Edits to a minibinder against a bacterial polymer-forming cytoskeletal protein

The target was a polymer-forming cytoskeletal protein from bacteria: MAYMAPNAAANKEEKADTVFAADLEVQGTIKFTGSLMIEGVFNGEILSEGLLIVGPEAKVTATIRTKNLISKGEIQGDVFAGEQVVLEKTAVHNGNITSPGIVIERGSTFNGSCSMKRDASVGPQGN

The starting design was an 80-residue minibinder: MYEVKFVDKNGKELVIKSSSKERFLGLLSFVLLQQVEKNPDNEILKKMYEESFEEVIRKNYQKYFDQYKDIEFDLILILN

Predicted complex (target, then binder):
Amino acid sequence: MAYMAPNAAANKEEKADTVFAADLEVQGTIKFTGSLMIEGVFNGEILSEGLLIVGPEAKVTATIRTKNLISKGEIQGDVFAGEQVVLEKTAVHNGNITSPGIVIERGSTFNGSCSMKRDASVGPQGN
Amino acid sequence: MYEVKFVDKNGKELVIKSSSKERFLGLLSFVLLQQVEKNPDNEILKKMYEESFEEVIRKNYQKYFDQYKDIEFDLILILN
């Protein structure tokens, strides 16, 4: 069992450093390194080196770059994840997903293409 | 419903809406602080921040201001 990112499994899904509450609507470009849970409406771009959680009632229209994504709600847009994307059973995702790991749970809706590429394997020629 | 829209010279927009005055002012004040830090010579931004932050303090909304401190809003605002 040395395996399997046990630290990721030990992270509690309910906790995030910042929460955009359900009555909050934001349009713009945001960056963060820790974790963010969006429970409301977001439009724009998300740039992260951490964890994005999209709550079950959330509606996100964005290009998303993050390390990890857990979606329980609605996303319209493309996702580029450095480690993993999880679409949980209540999720609806319209757009393409590029990530080394992709989990699509039974019950979720996914309309788009998946590409399971690692950043190192693509190597922009070392540039 | 409380709402504000910022637009910079490049056409980038930041829009904040909330039905909660507390959450609206908390986020608005935090965004203005970031803009003041990016534009230290802009007296208009300083005054806008000070006015919004006085409301946050007077109404004891500090908790909402603190919850956003790890989020960077990537917008360069230029206000008249």

All structures and outcomes here were computed predictions of the interface, untested by experiment.

The first mutant, I16Q+S20V, was far inferior by the score to the starting design, which remained the template. I16, on the binder's second strand, had grazed target L24 and E25, and S20, in the following loop, had lightly touched target D23. The mutant could not be placed reliably on the target. A polar amide near a leucine and a hydrophobic valine near a carboxylate were both plausible liabilities, but their effects could not be separated.

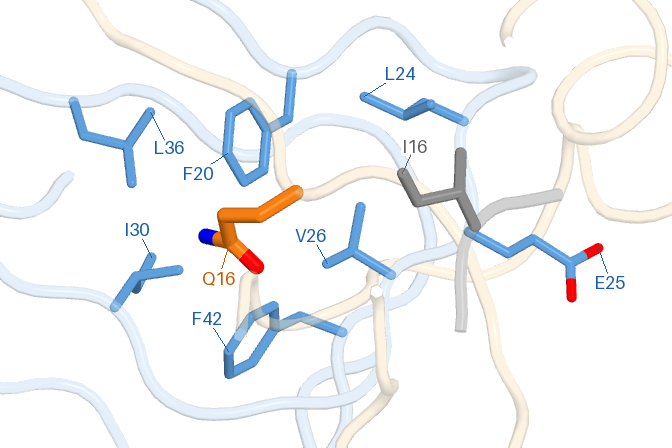
I16Q is overlaid on the earlier pose near target F20, L24, E25 and V26, with the old side chain gray, the new one orange and target residues blue. Each close-up shows one of several predicted models, with close polar atoms joined by dashes; a bond that most other predictions lack is treated as absent in the text.

E13W was predicted to be neutral and was not kept. The glutamate, on the second strand, had hydrogen-bonded to target Q27, whereas the tryptophan only brushed Q27 and G28. Meanwhile, binder S18 gained a hydrogen bond to target D23, so the lost bond may have been either minor or compensated.

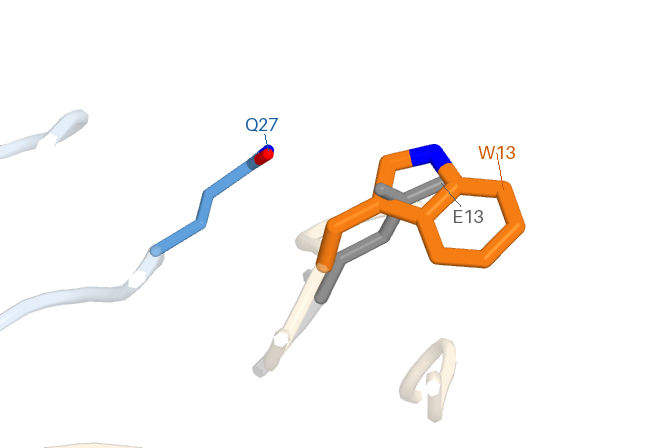
E13W is shown beside target Q27.

D70S was inferior by the score and was dropped. This loop aspartate had sat close to target D17, an unfavorable pairing of negative charges, yet the serine mutant had no dependable modelled placement. Removing the repulsion was evidently insufficient, and the contacts did not explain the decline.

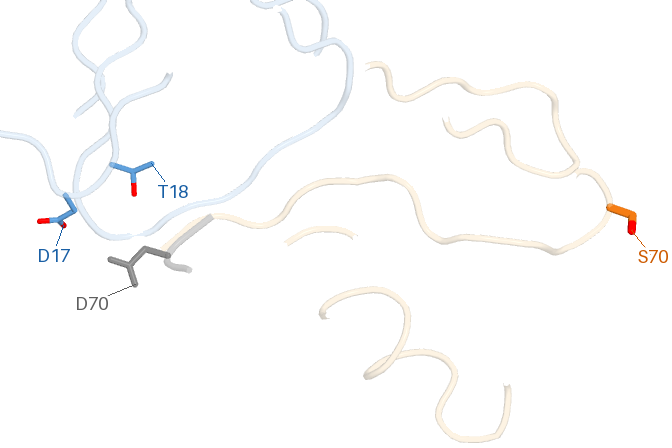
D70S is overlaid on the earlier pose near target D17 and T18.

With F73N the score was essentially unchanged, and the template stood. The loop phenylalanine had rested against target I30; the asparagine found no lasting partner, and the binder shifted. Binder Q67 lost its hydrogen bonds to target T18 and V19, and binder Y68 left target F20. In exchange, target T29 gained a hydrogen bond from binder K12, packing from I76 and backbone pairing with L77. The tie probably reflected a trade between two arrangements.

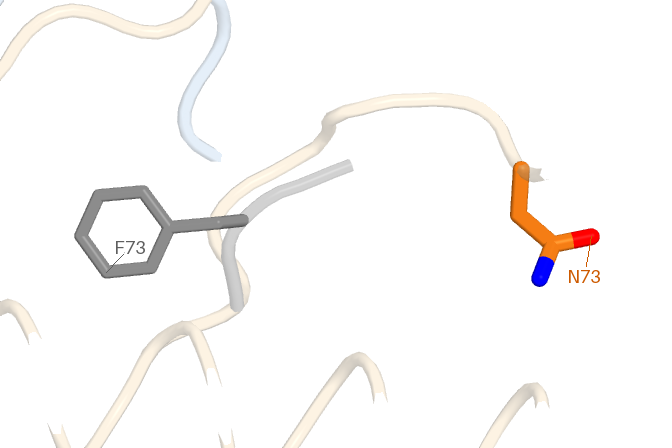
F73N is shown with the old binder overlaid on the new pose and no target residue close enough to draw.

K17E was predicted to be deleterious and was discarded. The lysine, on the second strand, had paired its backbone with target E25 and lain against that residue. With glutamate there, the docking became uncertain, plausibly because two carboxylates would have been neighbors across the paired strands.

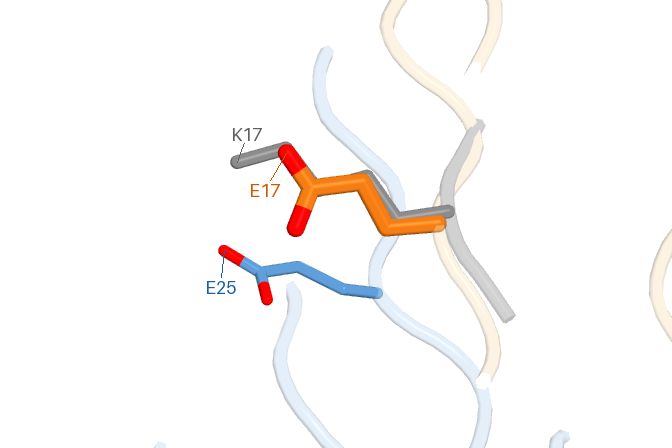
K17E is shown with target E25.

D70G was far superior by the score and became the template. The like-charge approach to target D17 disappeared, and the glycine made glancing contact with target K31, F32 and T33. Since serine had also removed the charge and fared worse, electrostatics alone could not account for the gain. Glycine has no side chain and reaches backbone angles that other residues disfavor, which may have let this loop settle against the target.

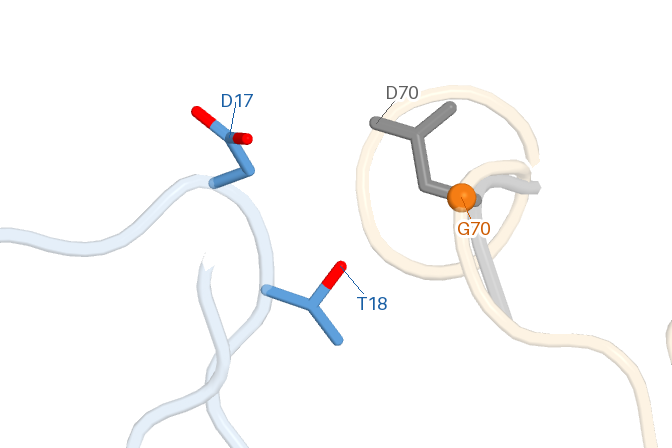
D70G is shown near target D17 and T18.

On the new template, I57V was predicted to be neutral and was not adopted. Neither residue, in the binder's second helix, made sustained contact with the target, and the fold apparently tolerated a slightly smaller hydrophobic side chain.

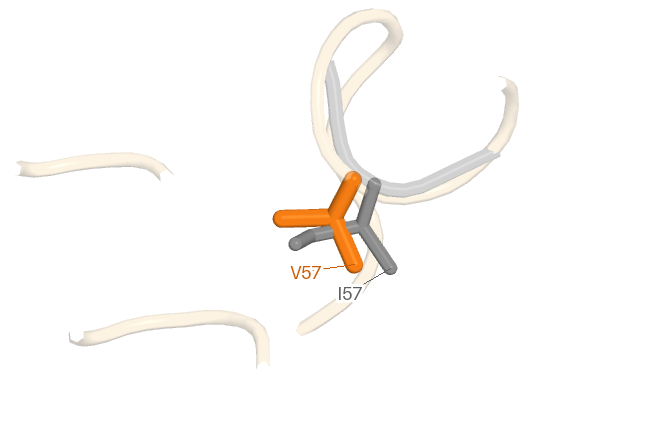
I57V is shown with no target residue within drawing range.

N42D was far inferior by the score and was set aside. This loop position had no consistent target partner before or after, so the contacts offered no explanation. The added charge may have disturbed the binder's own structure.

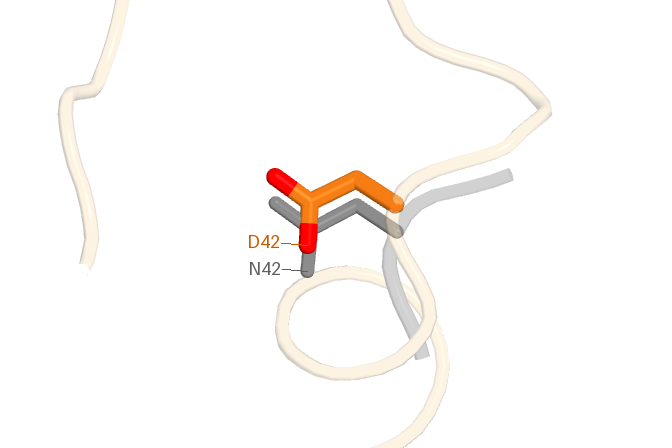
N42D is shown with no target residue near enough to include.

The double mutant E13D+Y68P was predicted to be strongly deleterious and was not kept. Binder E13 had hydrogen-bonded to target Q27, and Y68, in the third helix, had covered target T18 and F20. No trustworthy complex emerged for the mutant. Proline removes the aromatic ring and tends to disrupt helices, making it the likelier cause, although neither edit was tested alone.

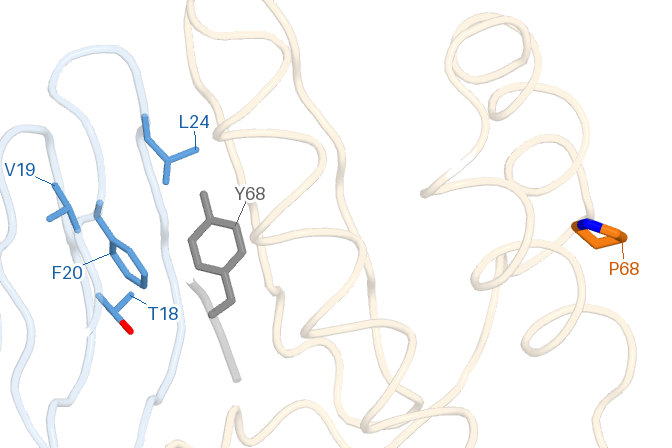
Y68P is overlaid on the earlier pose near target T18, V19, F20 and L24.

E13A+L14N was also far inferior by the score, leaving the template unchanged. Alanine still hydrogen-bonded to target Q27, using its backbone. Next along the binder strand, L14 had skimmed target V26, Q27 and G28, while the asparagine reached only the latter two. New hydrogen bonds from binder S18 and S19 to target D23 did not rescue the mutant. Losing a hydrophobic side chain beside V26 may have mattered, but the alanine could have contributed too.

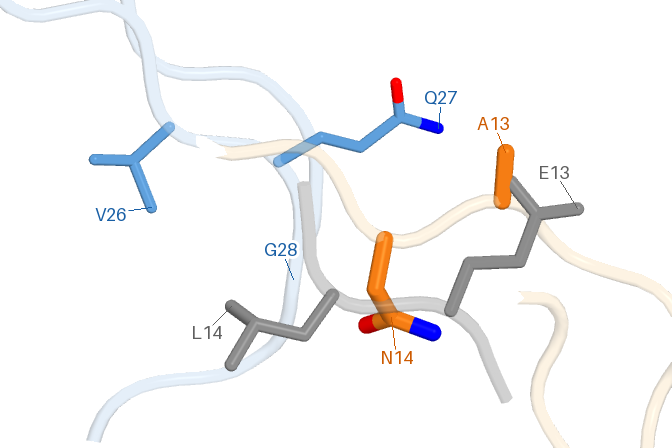
E13A+L14N is shown with target V26, Q27 and G28.

F30V was predicted to be beneficial and joined D70G in the template. Neither side chain at this first-helix position engaged the target steadily, and the changes appeared around target D23. Binder S18 exchanged its hydrogen bond to the D23 backbone for one to the side chain, binder S19 gained backbone and side-chain hydrogen bonds to D23, and binder R23 lost its packing there. The smaller residue may have repacked the binder and so adjusted the end of its second strand.

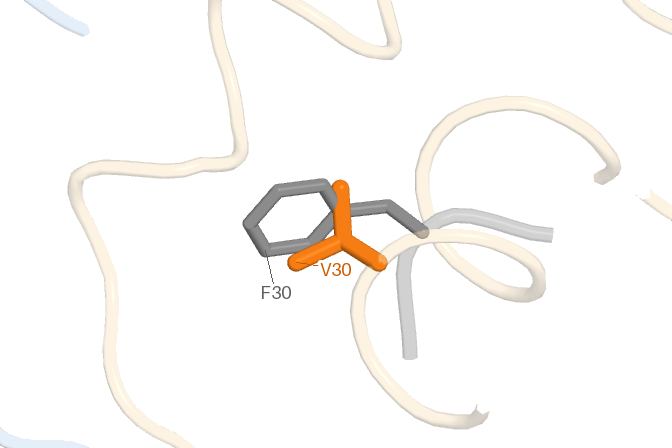
F30V is shown with no target residue close enough to appear.

Against this template, I16Y was far inferior by the score and was rejected. The isoleucine's contact with target L24 and E25 had been slight, yet with tyrosine the binder had no convincing placement. Together with the earlier mutant containing I16Q, this suggested a need for a compact, hydrophobic, strand-favoring residue.

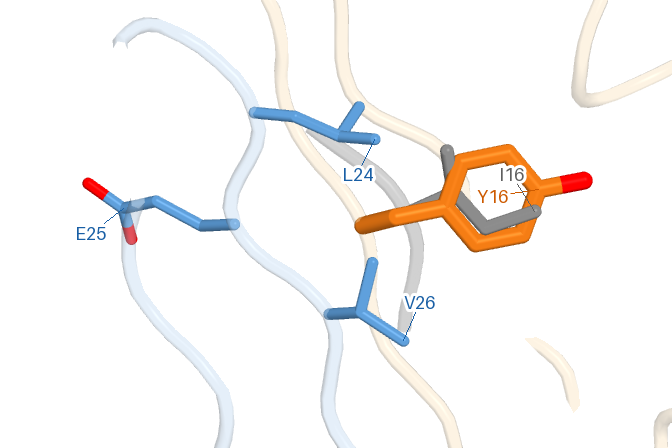
I16Y is shown with target L24, E25 and V26.

V4S+N60G came out about level by the score and was not carried forward. Position 4, on the binder's first strand, and position 60, in a loop, lacked persistent target contacts in both designs. Either both edits were tolerated or their effects cancelled.

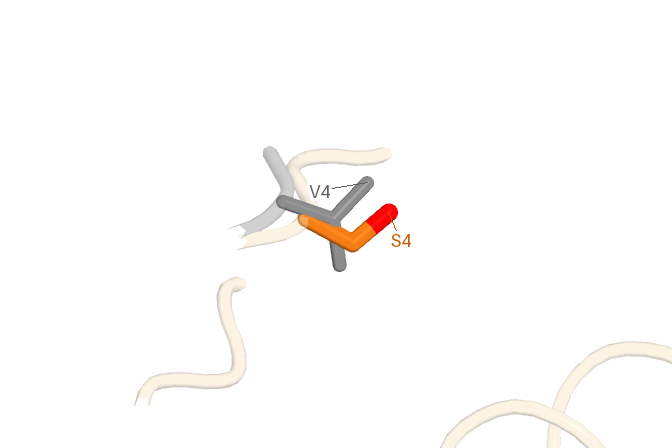
V4S is shown with no target residue in drawing range.

The prediction for K17Q+F73P was strongly deleterious, so the template stood. Binder K17 had paired with target E25 and binder F73 had leaned on target I30, but the mutant could not be positioned with confidence. Proline may have distorted the stretch where binder E72 and D74 made backbone hydrogen bonds to target K31 and T29. Losing the positive charge beside E25 could also have played a part.

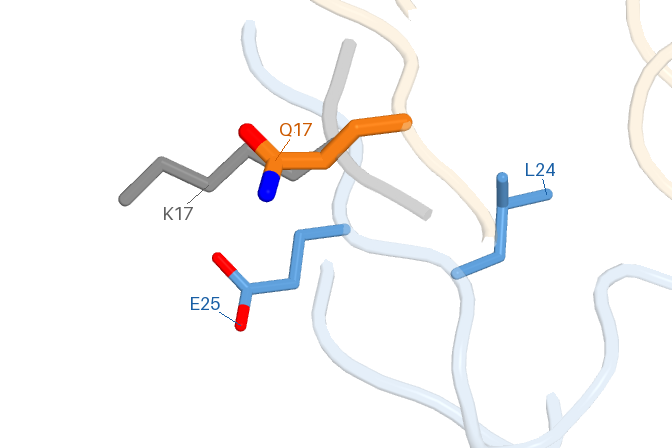
K17Q is shown with target L24 and E25.

L27F was far inferior by the score and was dropped. The leucine had reached from the first helix to nestle against target L24, and the phenylalanine mutant gave no reliable docking. As both residues are hydrophobic, the larger, rigid ring was probably a poor fit for the space.

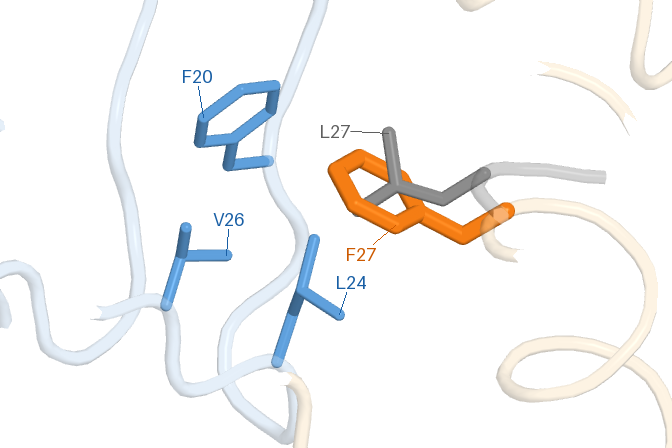
L27F is shown with target F20, L24 and V26.

S20A was predicted to be strongly deleterious and was discarded. In the template, this loop serine hydrogen-bonded through its backbone to target D23, which the alanine merely grazed. Binder S19 also lost its hydrogen bonds to D23. Renewed packing of binder R23 against D23 and a salt bridge from binder D74 to target K31 did not make up the difference. The serine hydroxyl may have helped shape the loop around the carboxylate, a reading consistent with the mutant containing S20V.

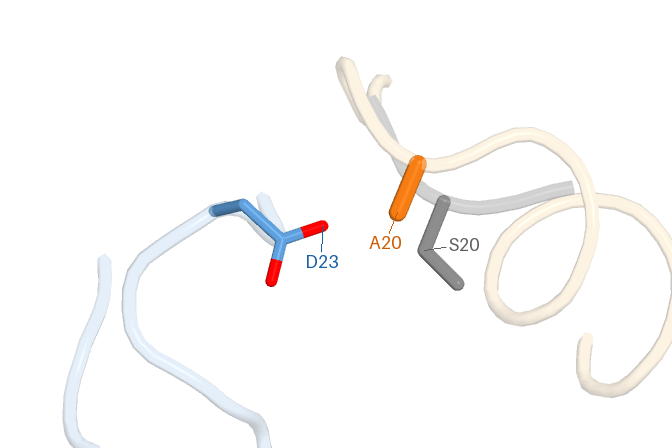
S20A is shown beside target D23.

N60G+I76V was superior by the score and became the template. Both binder positions lay in loops, without stable target contacts before or after, so the interface did not explain the gain. N60G had earlier been part of a neutral pair, but V4S might have masked its effect, and neither edit could be credited alone.

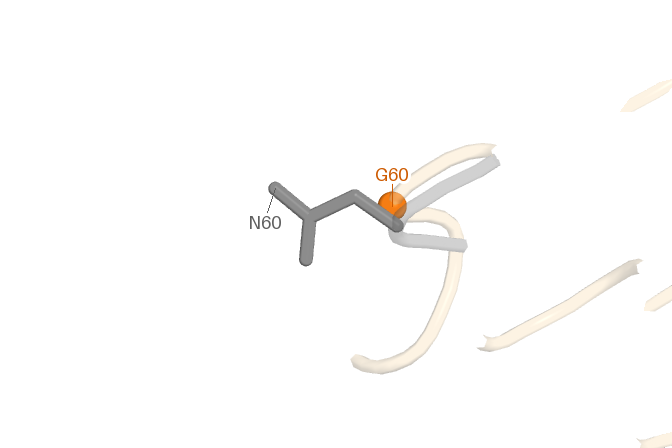
N60G is shown with no target residue near enough to draw.

The best design overall thus carried F30V+N60G+D70G+I76V. It was far superior to the start by the score, and its interface was predicted with confidence.

Its sequence was: MYEVKFVDKNGKELVIKSSSKERFLGLLSVVLLQQVEKNPDNEILKKMYEESFEEVIRKGYQKYFDQYKGIEFDLVLILN

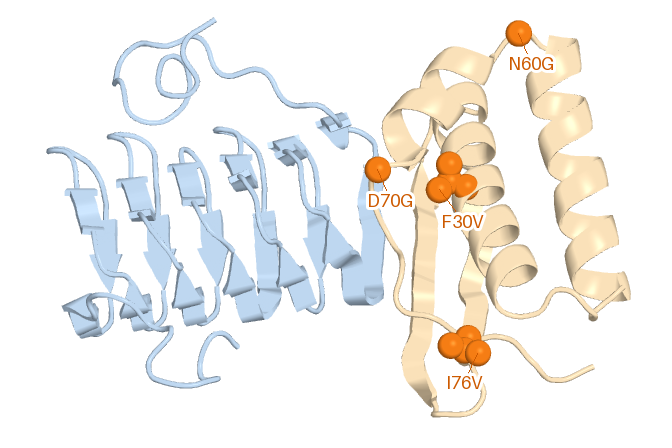
The final complex is shown with the target pale blue, the binder pale orange and the side chains that differ from the start as orange spheres.

The predictions favored a binder that paired its backbone with the target's strands along two stretches: binder V15 and K17 with target Q27 and E25, and binder E72 and D74 with target K31 and T29. Hydrophobic side chains supported this pairing, with binder L27 against target L24, Y68 against target T18 and F20, F73 against target I30, and I71 among target T18, F20, I30, F32 and L36. Target D23 was best served by small polar residues, the binder's S18, S19 and S20, together with a salt bridge from R23.

On the binder, the predictions also favored glycine at 70, lysine over glutamate at 17, valine over phenylalanine at 30, and aliphatic residues at 16, 27 and perhaps 14. Position 13 tolerated tryptophan, while 73 accepted asparagine with a shifted pose. The changes to avoid were aromatic rings at 16 or 27, loss of the serine at 20, serine at 70, aspartate at 42 and, on the weaker evidence of paired edits, proline at 68 or 73. None of the retained edits added a substantial target contact of its own, suggesting that the predicted gains came from how the binder presented the interface residues it already had.